Shaping a minibinder against PatD

The binder covered a mostly helical surface of PatD, a cyanobacterial heterocyst frequency control protein, where hydrophobic side chains lay among basic and polar ones, flanked by loops. The binder had 92 residues and met this surface with two helices. All structures and outcomes here were predicted computationally, without experimental confirmation.

Target sequence: MLTENQVQTVELFQKMIADLDFTDRIELHQKIRSLQKFFQDEIQSIQSDEYQVHSVLVEINKQMRLLSMDGMFLQTARQANTIETRVKQIRDRIKLLAQYCLVILGTEPD

Starting binder: MEEEEEEEEEEDEEEEDEEEKIALYAMRIYLRLYELFEEKLKKLHKKGGSSSDYRKLRNKYGRLFDEFDEAVEDGDFKSIKRFFKEIEKIVR

Backbone model:
């Protein structure tokens, strides 16, 4: 079980994910980098005796690194189909991140 | 709204094809690293690992991932390939 402070931290992370804005690719990339830093500073350090918490943290970490890579390559993309593909990938990873946050908070339905 | 210009699209396509190769290769390496990490995490769980053991494992892989992130950011294909070979040694 997470502490109340850890719950609040994960909820802030959820809010940061929800606030990602797709209208400016440079700003999106910078926000993703800020989100990655917040994850590393505040989420990665969560301690638990429960294996599931660590397993979910690993999944979140994976999606965060893939998201960061997608954001970097979106920033330099020039062709419309490449841009559309990377935006779709980013939206899909955001959905996964939101789901994993629910699981770590103990509210994910099967 | 009008999008892009035709003449630059040809040069952009070639450069983007190369960037796409790097992105795909990097993605394969990330996915493989996380597979190994998840296997190690599961084995630690089966042995009855403590909260500290889980954190140490996550930190160890975090440092490896940080080095790889830099190679991807630099677009250095040789470094990315070297990390893939190192991962294959870890699988053993």
């Amino acid at each position: 079980m997470l502490t109340e402070n850890q719950v609040q931290t994960v909820e802030l992370f959820q809010k940061m994910i929800a606030d990602l804005d797709f209208t400016d690719r440079i700003e999106l990339h910078q926000k993703i980098r800020s989100l990655q830093k917040f994850f590393q500073d505040e989420i990665q350090s969560i301690q638990s005796d429960e294996y599931q918490v660590h397993s979910v943290l690993v999944e979140i970490n994976k999606q965060m690194r893939l998201l960061s890579m997608d954001g970097m390559f979106l920033q330099t993309a020039r062709q419309a189909n490449t841009i559309e593909t990377r935006v779709k990938q980013i939206r899909d990873r955001i959905k996964l991140l939101a789901q994993y946050c629910l699981v770590i908070l103990g509210t994910e339905p099967d | 709204m009008e999008e892009e210009e035709e003449e630059e699209e040809e040069e952009d396509e070639e450069e983007e094809d190369e960037e796409e190769k790097i992105a795909l290769y990097a993605m394969r390496i990330y996915l493989r690293l996380y597979e190994l990490f998840e296997e190690k995490l599961k084995k630690l769980h089966k042995k009855g690992g403590s909260s500290s053991d889980y954190r140490k494992l996550r930190n160890k892989y975090g440092r490896l991932f940080d080095e790889f992130d830099e190679a991807v950011e630099d677009g250095d294909f040789k470094s990315i390939k070297r990390f893939f070979k190192e991962i294959e040694k870890i699988v053993r």

Mutations refer to the binder. Each variant was built on and compared with the reference, the best design so far, initially the starting binder.

1. Y34D and S51K changed one residue in each helix. Y34 had packed against target V58, N61, K62 and R65, hydrogen bonding to N61 and R65, while S51 had bonded to the backbone of target S48. Predicted binding was greatly reduced. No reliable pose emerged, perhaps because aspartate could not fill the ring's space, though S51K may have contributed.

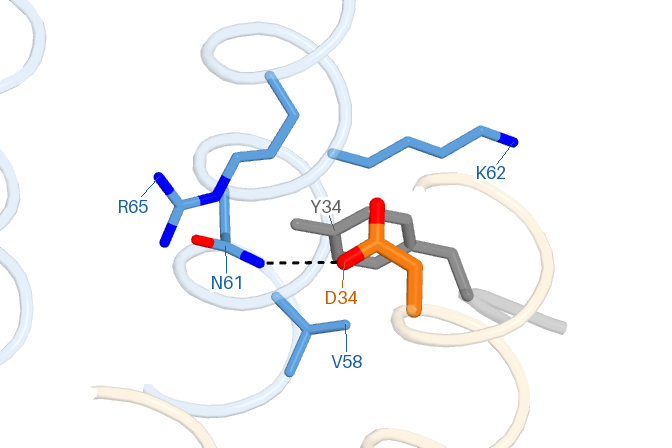
Y34D beside target V58, N61, K62 and R65, with the old side chain gray, the new one orange and target residues blue. In every panel, a dashed line is a polar contact in that particular model; the text goes by what most predictions agree on, which may be fewer bonds.

2. E19P, Y34K, F37Q and L41V came together. E19 had grazed target F73 and T76, Y34 and F37 had shared target V58, and L41 had rested on target Y51, H54 and S55. The variant ranked far worse. Its placement was uncertain, plausibly because proline disrupts helices and the other mutations stripped away hydrophobic surface.

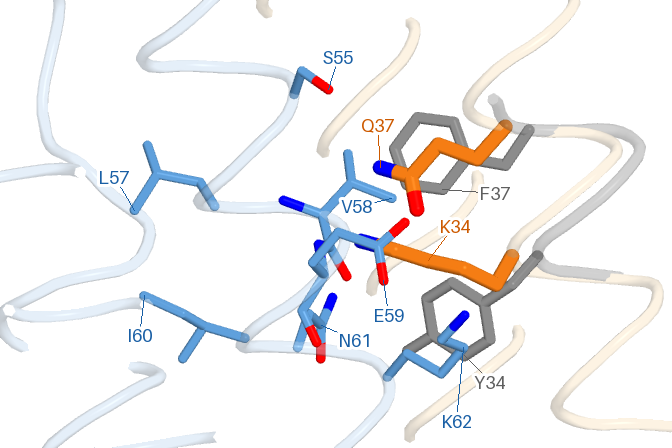
Y34K and F37Q, laid onto the reference pose, near target V58, N61 and K62.

3. E4Y, E20Q, D69E and E73G altered four acidic residues. E4 had no steady contact, whereas E20, D69 and E73 had formed salt bridges with target R86, R65 and R33, respectively. A much weaker binder was predicted. E69 kept its bridge, but Q20 only hydrogen bonded to R86, G73 barely reached target M72, and binder Y34 lost R65. Poorer charge pairing was a likely cause.

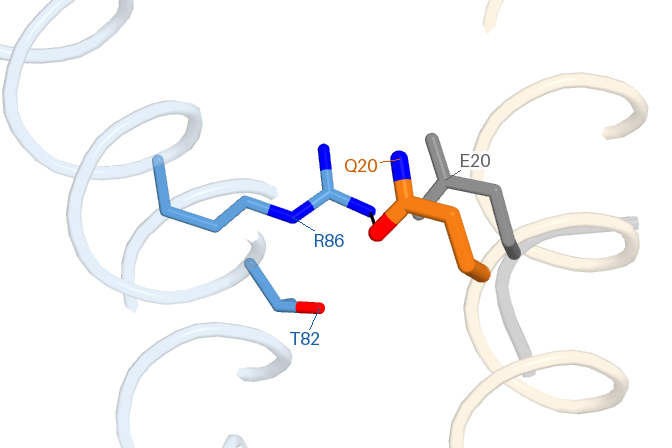
E20Q beside target T82 and R86.

4. E13A, L31I, L41F and D69N were combined. E13 had leaned on target Q79, L31 had brushed target K62 and L66, L41 had covered target Y51, H54 and S55, and D69 had paired with target R65. Predicted binding fell sharply. F41 retained leucine's partners, but A13 scarcely touched Q79, and neutral N69 lost the salt bridge. These losses may have outweighed a new hydrogen bond from binder D66 to target Q40.

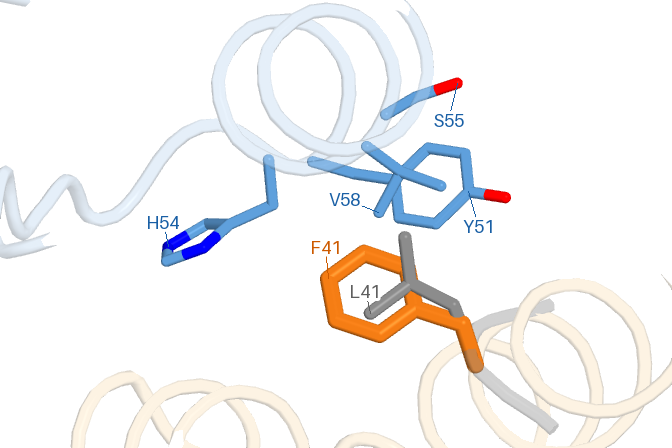
L41F among target Y51, H54, S55 and V58.

5. R58E and D69S changed the second helix. R58 had hydrogen bonded to target H54 and the backbone of Q44 and I46, and D69 had paired with target R65. This variant was expected to be a far weaker binder. It had no dependable pose, possibly because glutamate cannot donate bonds to backbone carbonyls and serine cannot form a salt bridge.

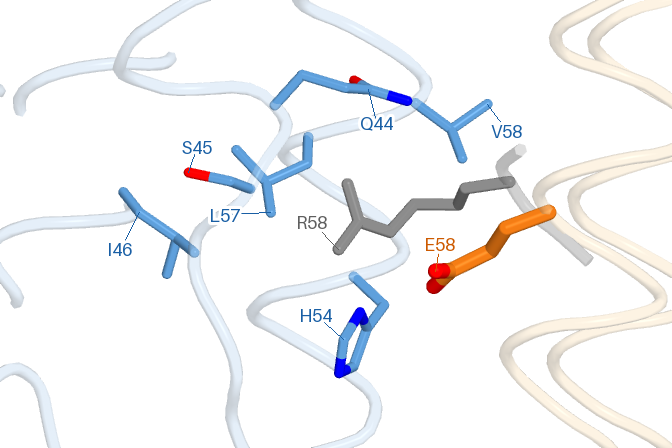
R58E, laid onto the reference pose, near target Q44, I46 and H54.

6. E20W, A26D, Y30E and R55S spanned both helices. E20 had paired with target R86, A26 had grazed target M69, Y30 had lain across target R65, L66 and M69, and R55 had touched target Q47. The design ranked much worse. No convincing complex was modelled, and placing acids against the hydrophobic L66 and M69 patch was one plausible reason.

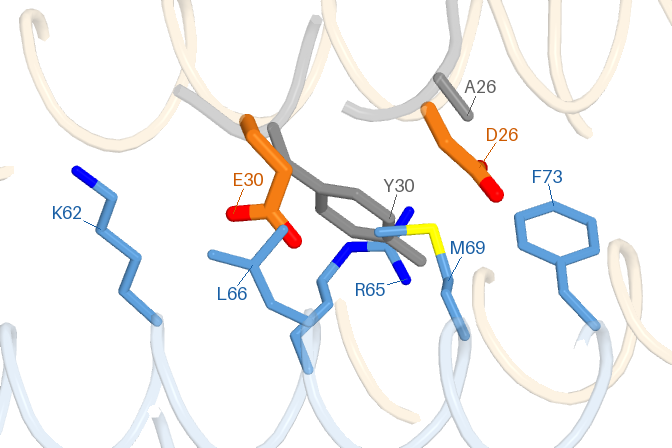
Y30E and A26D near target R65, L66, M69 and F73.

7. E13T and E15Y replaced glutamates that had packed on target Q79 and formed a salt bridge with target R78, respectively. Predicted binding was reduced. Neither new residue made steady contact, and binder D66 lost its bridge to target R65. The loop carrying R78 seemed to suit the acidic pair better.

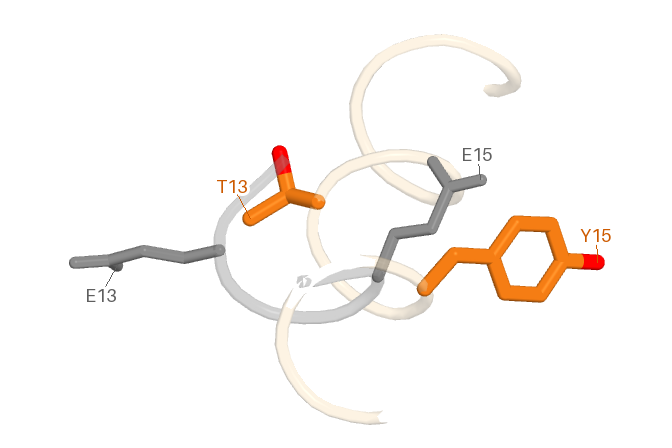
E13T and E15Y, with the old binder laid onto the new pose and no target residue close enough to draw.

8. E15Q, Y34F, E38D and F65Y were each conservative. E15 had paired with target R78, Y34 had bonded to target N61 and R65, E38 had packed on target V58, and F65 on R65. The variant ranked far worse. Y65 kept its contact, but Q15 lost the salt bridge, F34 made no hydrogen bonds, and neither F34 nor D38 packed on V58. D38 remained near the like charge of target E59. Several small losses probably added up.

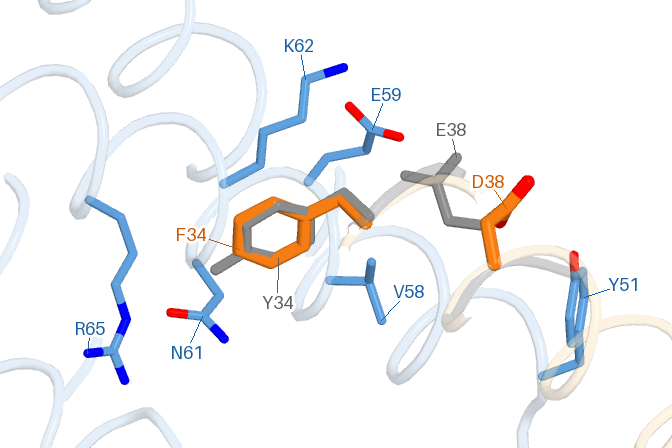
Y34F and E38D near target V58, E59, N61, K62 and R65.

9. F37M and R58Q replaced a ring touching target V58 and an arginine bonded to target Q44, I46 and H54. Predicted binding was essentially unchanged, and the reference stayed. M37 still packed on V58, and Q58 still bonded to the Q44 backbone. Apparently a flexible hydrophobe and a neutral hydrogen bond donor sufficed here.

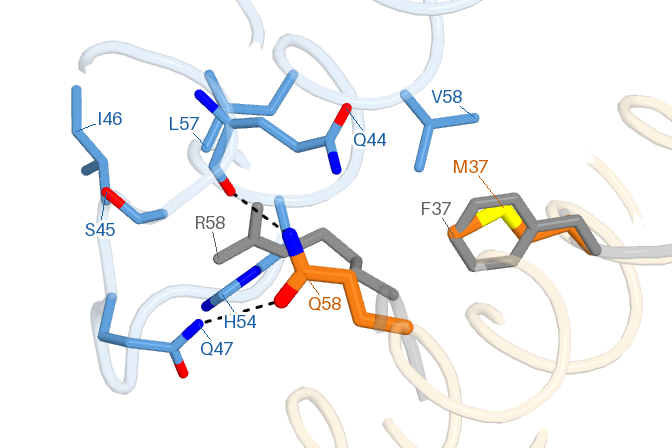
R58Q and F37M near target Q44, I46, H54 and V58.

10. E19L and Y34F changed a glutamate grazing target F73 and T76 and the tyrosine bonded to target N61 and R65. A weaker binder was expected. L19 barely met F73, while F34 preserved the ring's packing without its hydrogen bonds. Either loss of polarity could have been responsible.

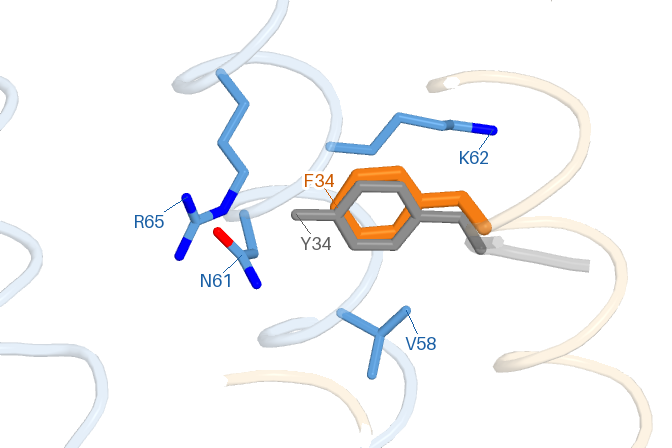
Y34F against target V58, N61, K62 and R65.

11. E16D and S51D lay at opposite ends of the interface. E16 had bonded to target T82 and the backbone of R78 and Q79, and S51 to the backbone of target S48. Predicted binding was improved, and this variant became the reference. D16 kept those bonds and added packing on R78. D51 also kept its bond, packed on target Q47 and S48, and gained bonds to target H54 and, through its own backbone, D49. Short carboxylates seemed to fit these loops closely, although their contributions were not separated.

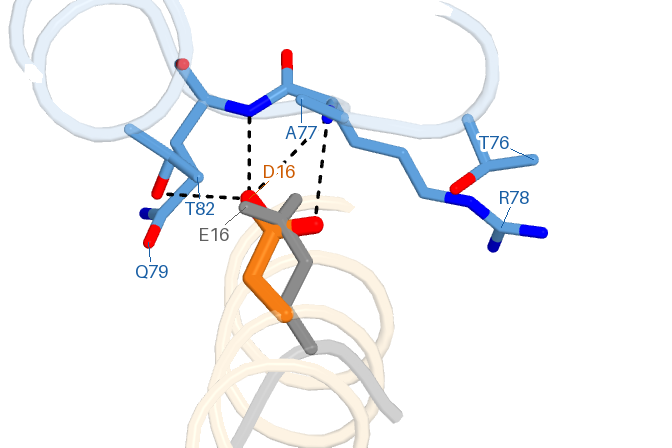
E16D beside target R78, Q79 and T82.

12. L41S and H45M altered residues that had both packed on target Y51, with L41 also covering H54 and S55. The variant ranked far worse than the new reference. No trustworthy pose was found, perhaps because small, polar serine left the Y51 ring poorly covered.

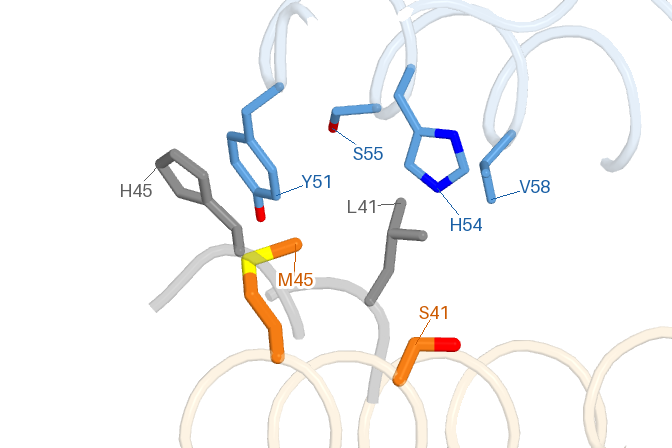
L41S and H45M near target Y51, H54 and S55.

13. F65K and D66S changed two partners of target R65, which had packed against F65 and paired with D66. Predicted binding dropped steeply. The binder could not be placed confidently. Adding a positive charge beside the arginine while removing a negative one probably made this region repulsive.

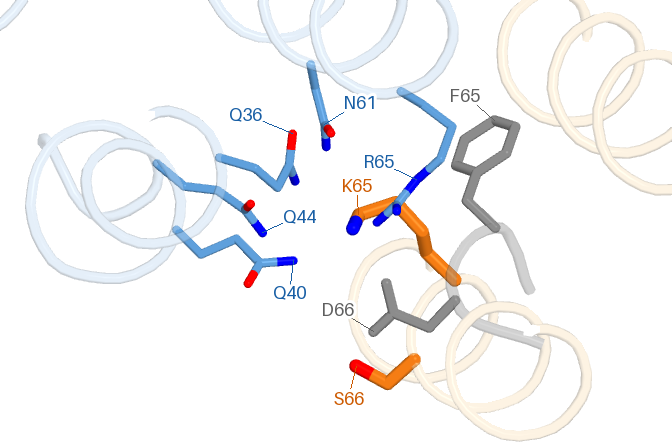
F65K and D66S near target Q40, N61 and R65.

14. A23S, Y34W, R55D and F65Y were introduced together. A23 had touched target F73, Y34 target V58, N61, K62 and R65, R55 target Q47, and F65 target R65. The result was expected to be a much weaker binder. Its pose was unresolved. Tryptophan may have crowded the site, but no single mutation could be blamed.

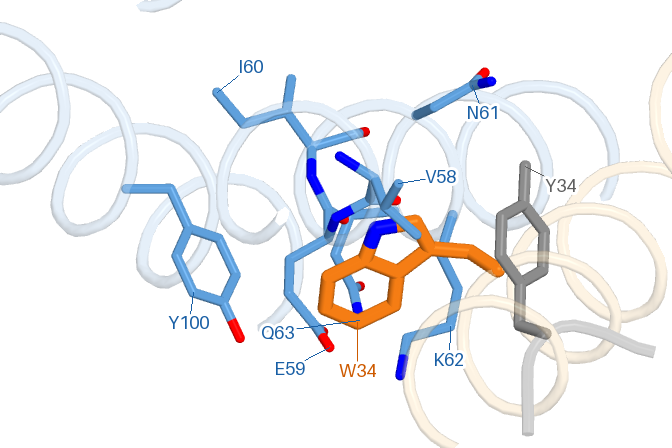
Y34W, laid onto the reference pose, near target V58, N61 and K62.

15. D16N and R55F replaced the aspartate bonded to target R78, Q79 and T82 and the arginine resting on target Q47. The design ranked far worse. F55 packed on target S45 and Q47, but N16 barely touched R78, and binder D12 and E13 also lost hold of that loop. Since asparagine matches aspartate in size, the missing charge was the likely problem.

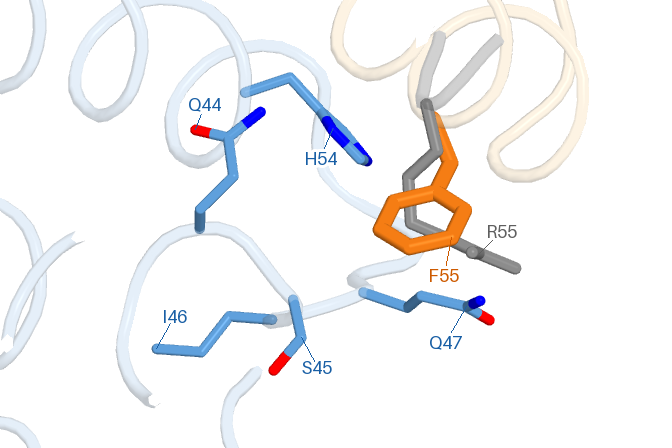
R55F beside target S45, I46 and Q47.

16. Y34F, R55Q, G62N and F65L centered on the middle of the interface. Y34 had bonded to target N61 and R65, R55 had packed on target Q47, G62 had barely met R65, and F65 had packed against it. Predicted binding was improved, making this the reference. F34 and L65 maintained packing, Q55 only skimmed the target, and N62 hydrogen bonded to target Q44, N61 and R65. The asparagine may have replaced the tyrosine's bonds, which would explain why Y34F fared better here than in variants 8 and 10, although G62N was never tested alone.

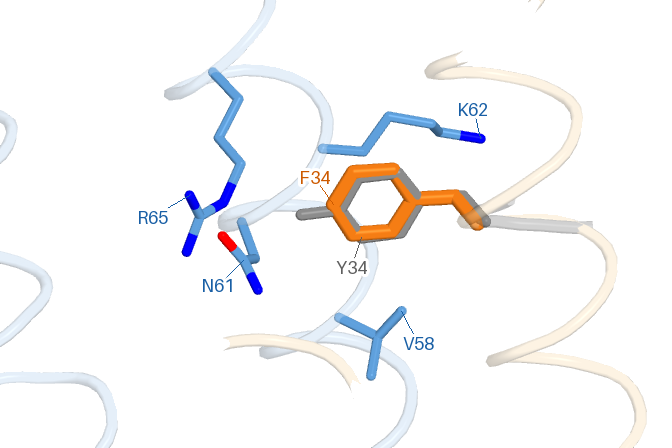
Y34F amid target V58, N61, K62 and R65.

Variant 16 was the best design overall, carrying E16D, Y34F, S51D, R55Q, G62N and F65L. It ranked better than the starting binder, and its interface was modelled with confidence.

Final binder: MEEEEEEEEEEDEEEDDEEEKIALYAMRIYLRLFELFEEKLKKLHKKGGSDSDYQKLRNKYNRLLDEFDEAVEDGDFKSIKRFFKEIEKIVR

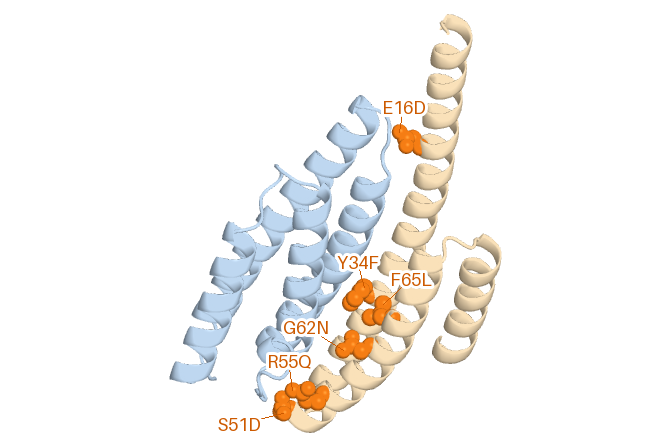
The final complex, with the target pale blue, the binder pale orange and side chains differing from the start as orange spheres.

The predictions favored a hydrophobic strip on the binder: A23 against target F73, Y30 over target L66 and M69, a phenylalanine or tyrosine ring at 34 and phenylalanine or methionine at 37 against target V58, and L41 on target Y51. Around it they favored acids facing arginines, with binder D12, E15 and D16 at the target R78 loop, E20 at target R86, and D66 and D69 at target R65. Near target Q44 through H54, they favored aspartate at binder position 51 and a hydrogen bond donor at 58. F34 did best alongside N62, which bonded to target N61 and R65. Because mutations came in groups, these preferences remained inferences, but the predictions argued against neutralizing those acids, putting charged or small polar residues into the strip, and placing lysine beside target R65.